An arginine projects from a helix of Arabidopsis thaliana Mitochondrial Rho GTPase 3 (MIRO3), with acidic residues and a hydrophobic pocket nearby. This is our site, and our binder is a nanobody. All the structures and binding effects here are computed, and none is measured.

The target sequence: RKVVQCFVFGPKNAGKSALLNQFIGRSYDDDSNNNNGSTDEHYAVNMVKEPGVISDTDKTLVLKEVRIKDDGFMLSKEALAACDVAIFIYDSSDEYSWNRAVDMLAEVATIAKDSGYVFPCLMVAAKTDLDPFPVAIQESTRVTQDIGIDAPIPISSKLGDVSNLFRKILTAAEN

The starting nanobody: QLQLQESGPGLVKPSETLSLTCTVSGGSISSGSYYWSWIRQPPGKGLEWIGHIWYSGRTYYNPSLKNRVTISVDTSKNQFSLKLSSVTAADTAVYYCARERIFEEYFDPRGQGTLVTVSS

The predicted pose of the binder on its target:
Amino acid sequence: RKVVQCFVFGPKNAGKSALLNQFIGRSYDDDSNNNNGSTDEHYAVNMVKEPGVISDTDKTLVLKEVRIKDDGFMLSKEALAACDVAIFIYDSSDEYSWNRAVDMLAEVATIAKDSGYVFPCLMVAAKTDLDPFPVAIQESTRVTQDIGIDAPIPISSKLGDVSNLFRKILTAAEN
Amino acid sequence: QLQLQESGPGLVKPSETLSLTCTVSGGSISSGSYYWSWIRQPPGKGLEWIGHIWYSGRTYYNPSLKNRVTISVDTSKNQFSLKLSSVTAADTAVYYCARERIFEEYFDPRGQGTLVTVSS
């Protein structure tokens, strides 16, 4: 019934494309889905059972990975108007990936505030099957508390972990 | 047009501190969409990322260099700076400053570069 637009951010190789593929069960690394040197959007659409509601009605969730390769801003105020939830994926084994995702979140939040948009932001710790970078738990706990968001949601290749993330996204969008 | 220009001494003695400044013109350093990065290329070798700074002052450095590197920003002068301490001949390189697009993860533009030679 309701369509939820979830914007997916995160540094290269953090697991954005893998998440979209798991959501719909197909590969987004097919060459036909990428534009050479042009503005490109990768998205996945599927139905998700609404959490905490006993209902036959599912919600439509759109996961949208936005990339821009020209001189313009990748992320504009106008693009954020469609955002219901933003998630920021990082490679939990890579401190650089973490640092960049935090900075991406901070900038998206700044643009949203300046534009009068309000939407929740979630951190997603990918590749939890690998050893986390030193101080990862301590650092992520400190940072998420400081900015007032939930602790990072862990995901791996396991099906259950990914399904839980989609339900948490829908829960965040309702609030 | 945004332009970046490196400045600083071209010769540094071993054990001293290499100090460079990048002056940004044609645009503001205070944008949250960009990092301001230092990169170097030793003679005959590939590019090596040194580190970057966000306009807020937040930094991240190449782990192999991080205990010798300080990057700072002066938004009032629209400049950012590199200090590399305890240099050796291995630090001889062409040093570039660059704007790094945070969401697209590439450098555009990059300065002309300045050769720094570490020699007695």
């Amino acid at each position: 019934r309701k369509v939820v637009q979830c914007f997916v951010f995160g540094p290269k190789n953090a697991g954005k494309s893998a998440l979209l593929n798991q959501f719909i069960g197909r590969s987004y690394d097919d060459d036909s889905n990428n534009n050479n040197g042009s503005t490109d959007e990768h998205y996945a659409v599927n139905m998700v059972k609404e959490p905490g509601v006993i209902s036959d009605t599912d919600k439509t969730l759109v996961l949208k990975e936005v990339r821009i390769k020209d001189d313009g801003f990748m992320l504009s105020k106008e693009a954020l108007a469609a955002c219901d939830v933003a998630i920021f994926i990082y490679d939990s084994s890579d401190e650089y990936s973490w640092n960049r995702a935090v900075d991406m979140l901070a900038e998206v939040a700044t643009i949203a505030k300046d534009s009068g948009y309000v939407f929740p932001c979630l951190m997603v710790a990918a590749k939890t099957d690998l050893d986390p970078f030193p101080v990862a738990i301590q650092e992520s706990t400190r940072v998420t508390q400081d900015i007032g968001i939930d602790a990072p949601i862990p995901i791996s290749s396991k099906l259950g972990d990914v399904s839980n993330l989609f339900r948490k996204i829908l829960t965040a969008a309702e609030n | 047009q945004l332009q970046l220009q490196e400045s600083g001494p071209g010769l540094v003695k071993p054990s001293e501190t290499l100090s460079l400044t990048c002056t940004v013109s044609g645009g503001s350093i205070s944008s949250g969409s960009y990092y301001w990065s230092w990169i170097r290329q030793p003679p005959g070798k590939g590019l090596e990322w040194i580190g970057h700074i966000w306009y807020s002052g937040r930094t991240y450095y190449n782990p192999s260099l991080k205990n010798r590197v300080t990057i700072s920003v002066d938004t009032s002068k629209n400049q950012f700076s590199l200090k590399l301490s305890s240099v050796t001949a291995a630090d001889t390189a062409v040093y570039y400053c660059a704007r790094e697009r945070i969401f697209e993860e590439y450098f555009d533009p990059r300065g002309q570069g300045t050769l720094v030679t570490v020699s007695s």

We number each chain sequentially, without an antibody scheme. At the start, the binder's CDR3 surrounds that arginine, target R100, and places F103 in the pocket, while CDR1 and CDR2 lie along the helix. This design is our first reference.

Round one makes the changes G32K, Y35T, W54H and E105I, and predicted affinity decreases sharply. In the reference, binder Y35 hydrogen-bonds to target D103, W54 covers target D103 and A106, and E105 meets target P11, K12 and R100. The variant cannot be placed reliably, so we can neither read its contacts nor single out a cause.

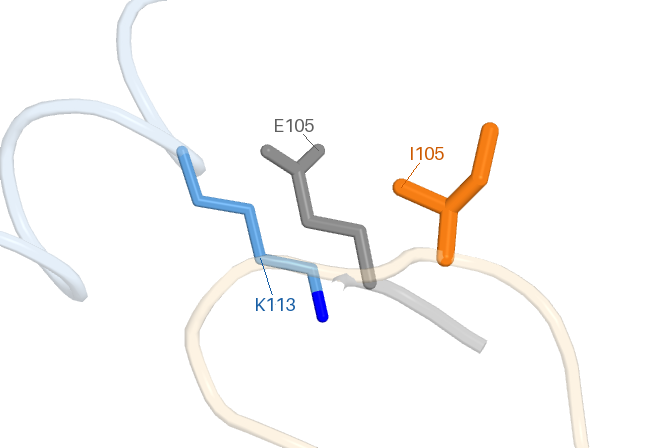
E105I is shown with target K113, the old binder overlaid on the new pose, with the old side chain gray, the new one orange and the target blue. Here and below, any dashes link polar atoms that lie close in one sampled model; some don't hold up in repeat predictions, and the text doesn't count them.

With S33R, R58L, Y60R and R101H in round two, predicted affinity stays about level. The nanobody adopts a different pose. In CDR2, leucine 58 gives up the arginine's salt bridge to target D103, while position 60 leaves target E95, Y96 and N99 to pair with D114. One charge pair may offset the other. We keep the reference.

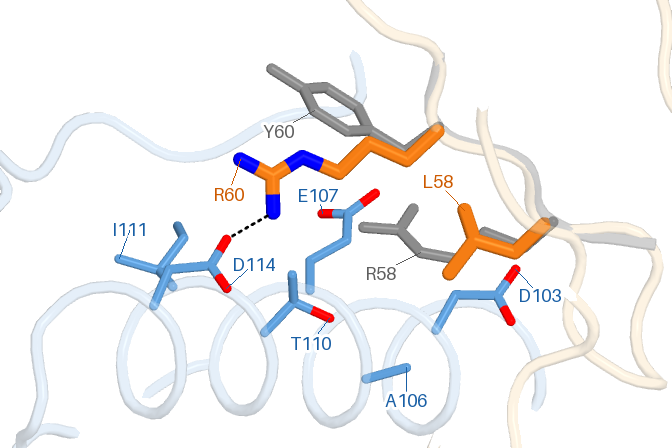
R58L and Y60R appear with target D103, E107, T110 and D114, the old binder overlaid on the new pose.

Round three brings R101K, F103W, Y106E and P109S, all in CDR3, and predicted affinity increases. The lysine trades a backbone hydrogen bond with target R100 for a salt bridge to D71. The larger ring at 103 keeps target F9, M104, E107 and V108, and touches I68 in place of L75. Binder E106 and S109 make no lasting contact. We cannot divide the credit, and all four changes enter the reference.

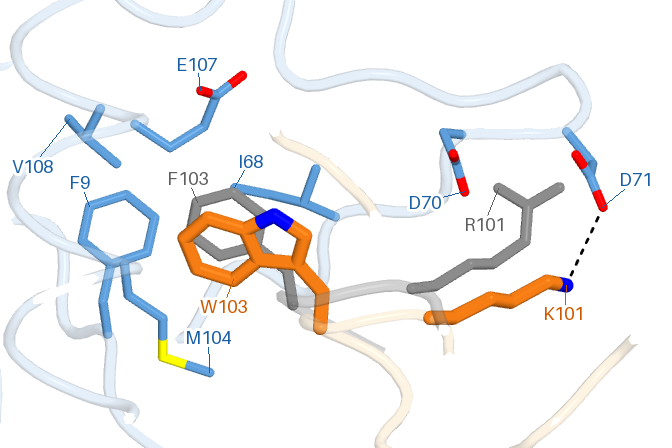
F103W and R101K are shown among target F9, I68, D71, M104 and V108.

In round four, K101R and W103Y together decrease predicted affinity. Position 101 loses the bridge to target D71 and regains its backbone bond to R100. The tyrosine occupies the pocket but loses contact with target E107. Either change could be responsible, and neither is kept.

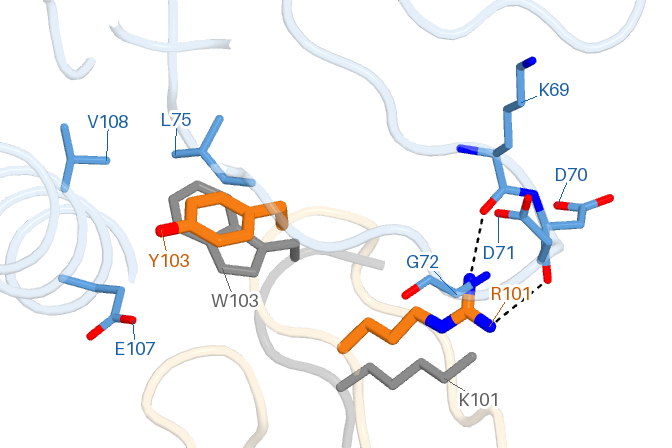
W103Y and K101R appear beside target D71, L75, E107 and V108.

Round five pairs K101R with E104D, leaving predicted affinity essentially unchanged. This time the arginine holds both target D71 and R100. The shorter acid at 104 keeps its backbone bond to target K12 and adds contact with I68. These extra contacts bring no clear benefit, so the reference stands.

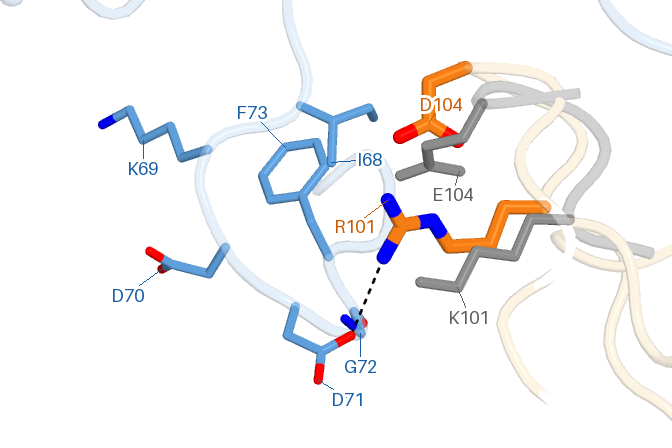
K101R and E104D are drawn with the target stretch from I68 to F73.

Round six tries W103Y alone, and predicted affinity decreases. The ring still meets target F9, I68, M104 and V108, exchanging E107 for M74. A plausible reading is that tyrosine's hydroxyl is costly to bury among mostly nonpolar side chains, which could also explain round four. Tryptophan stays.

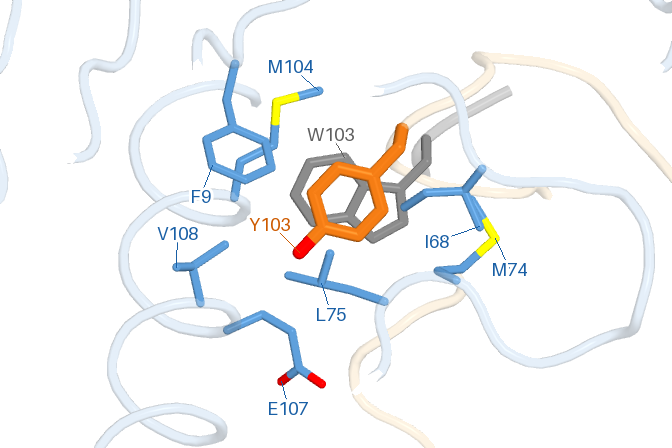
W103Y is shown amid target F9, I68, M74, M104, E107 and V108.

For I102M and E104D, in round seven, predicted affinity increases slightly. Methionine preserves the backbone bond to target R100 and the contact with M104, and also reaches D103. Its flexible, unbranched chain may lie along the helix more easily. Position 104 keeps its backbone bond to target K12, and binder K101 gains one to R100. Both changes join the reference.

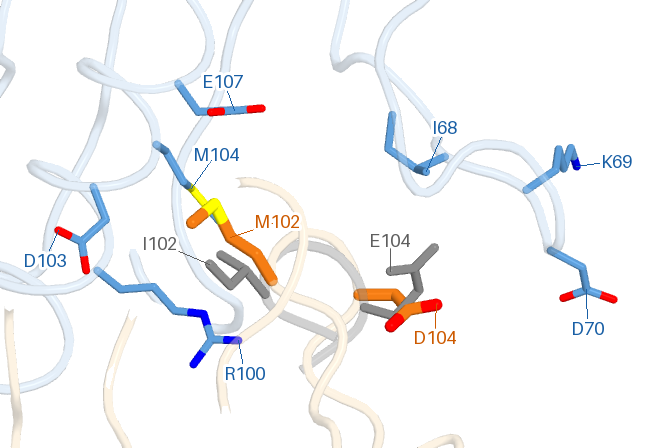
I102M and E104D appear with target I68, R100, D103, M104 and E107.

Round eight tests K101R by itself, and predicted affinity hardly moves. Arginine retains the backbone bond to target R100 and adds a hydrogen bond to the backbone of D70, while binder R58 and W103 lose contact with target V102 and F73, respectively. Either basic side chain seems acceptable, and the reference keeps lysine.

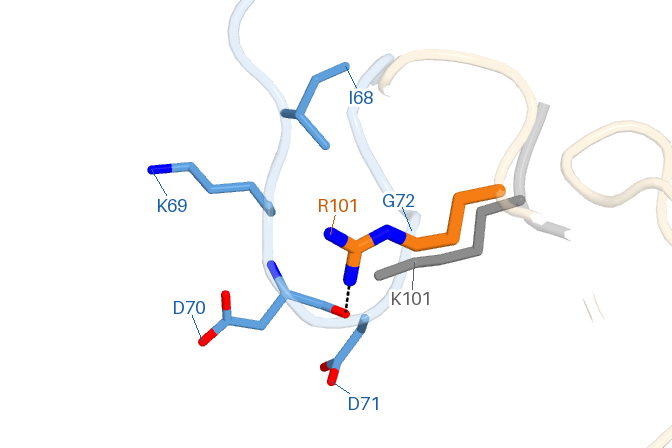
K101R is drawn beside target I68, K69, D70, D71 and G72.

Round nine makes the single change W103F, with no appreciable shift in predicted affinity. Phenylalanine cannot make tryptophan's hydrogen bond to the backbone of target F73, but it still nestles against F9, L75, M104, E107 and V108. This suggests that filling the pocket matters more than that bond. The reference is unchanged.

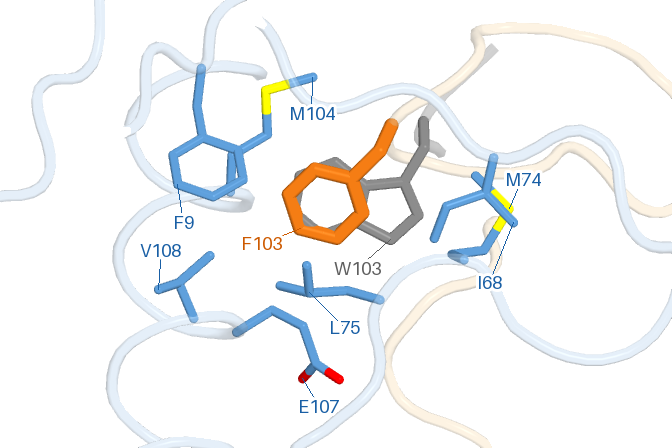
W103F is shown among target F9, M74, L75, M104, E107 and V108.

After Y34F and D104E in round ten, predicted affinity is again much the same. In CDR1, the tyrosine only grazes target F73, and the phenylalanine finds no steady partner. Glutamate 104 keeps the backbone bond to target K12 and adds contact with I68, while binder K101 loses its bond to R100. We carry neither change forward.

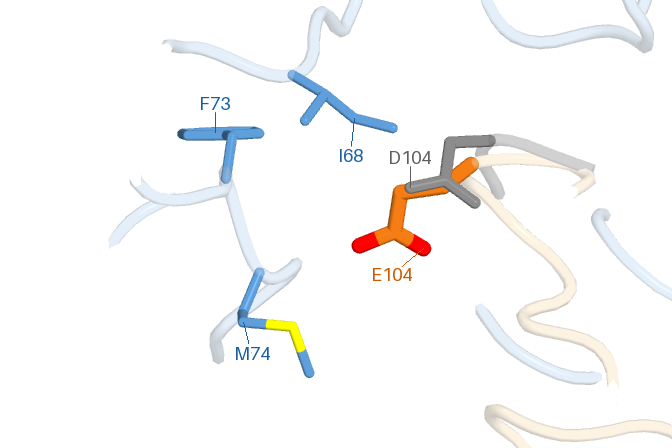
D104E appears with target I68, F73 and M74.

Round eleven introduces G32Y, H52E and W54N, and predicted affinity decreases. Position 32 in CDR1 stays at the fringe. In CDR2, E52 turns a glancing contact into a salt bridge with target R100, and N54 hydrogen-bonds to target D103. But the tryptophan's cover over target D103, A106 and E107 is gone, binder W49 leaves target Y96, and binder R58 loses its hydrogen bonds to N99. The new polar contacts apparently cannot repay those losses, and the reference holds.

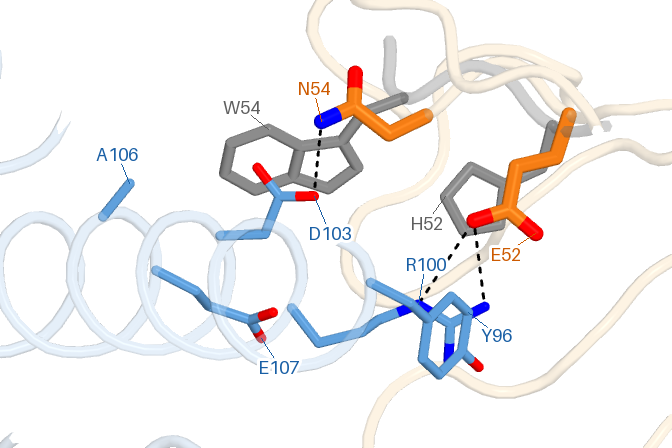
W54N and H52E are shown against target Y96, R100, D103, A106 and E107.

Round twelve combines K101R and W103F, giving a slight increase in predicted affinity. Position 101 keeps its backbone bond to target R100, and the ring at 103 trades target F73 for I68. Target E107 gains hydrogen bonds from binder S33 and contact with binder M102. Each change was neutral alone, so the pair may let the loops settle a little differently. This becomes the reference.

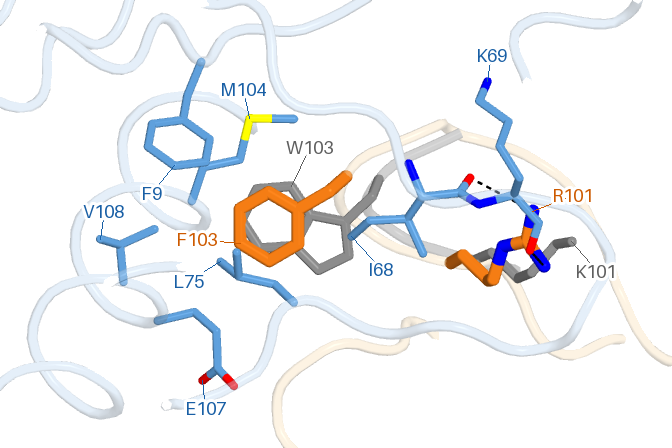
W103F and K101R appear with target F9, I68, L75, M104, E107 and V108.

With Y35N and E105Y in round thirteen, we see a large decrease in predicted affinity. The changes remove the CDR1 ring that lies against target R100 and bonds to D103, along with the CDR3 acid that bonds to the backbone of target K12. No trustworthy pose emerges, and we keep the reference. Round one also altered both positions, so at least one probably matters greatly, though we cannot say which.

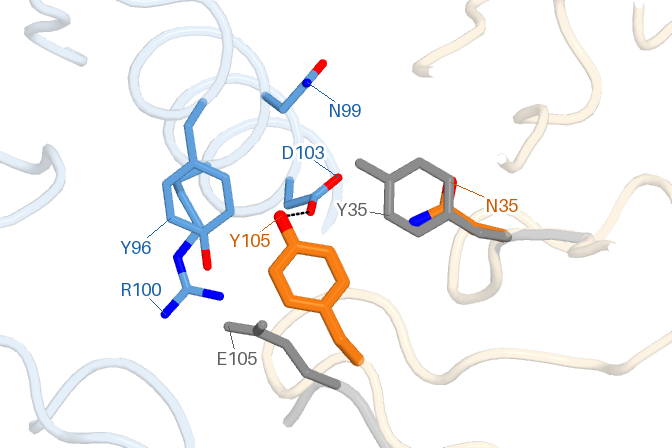
E105Y and Y35N are drawn with target Y96, N99, R100 and D103, the old binder overlaid on the new pose.

Round fourteen applies Y34H, M102I and D104E, and predicted affinity decreases slightly. Position 34 has no stable contact before or after. Isoleucine keeps the backbone bond to target R100 but loses methionine's contacts with D103, M104 and E107, and the acid at 104 leaves target I68. Binder S33 and W54 also let go of target E107. This fits a modest preference for methionine, although no round isolates it. The changes are dropped.

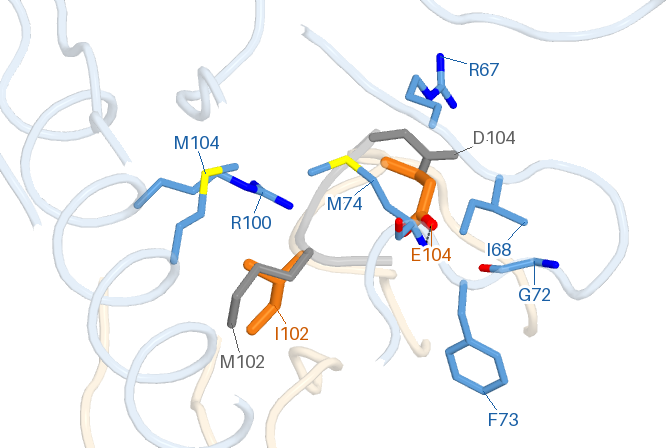
M102I and D104E are shown near target I68, F73, M74, R100 and M104.

The best design overall is the reference from round twelve: QLQLQESGPGLVKPSETLSLTCTVSGGSISSGSYYWSWIRQPPGKGLEWIGHIWYSGRTYYNPSLKNRVTISVDTSKNQFSLKLSSVTAADTAVYYCARERMFDEEFDSRGQGTLVTVSS

It differs from the start by I102M, E104D, Y106E and P109S. Its predicted affinity is far higher, and its interface is modelled with confidence.

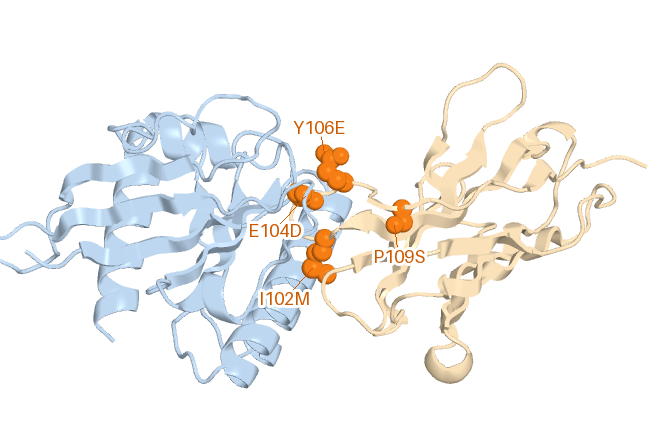
The whole final complex shows the target in pale blue and the binder in pale orange, with side chains that differ from the start as orange spheres.

So what does this target want? The predictions favor phenylalanine or tryptophan at binder position 103, in the pocket formed by target F9, I68, L75, M104 and V108. Around target R100, they favor keeping the salt bridge from binder E100 and the backbone bonds from 101 and 102, with either arginine or lysine at 101. Methionine at 102 with aspartate at 104 has a small edge. The favored designs also keep binder Y35, W54 and R58 around target D103, binder W49 and Y60 against target Y96, and binder E105 at the target's P11 and K12 loop. The predictions argue against tyrosine at binder 103, against replacing Y35 and E105 together, and, more tentatively, against exchanging the rings of CDR2 for smaller polar side chains.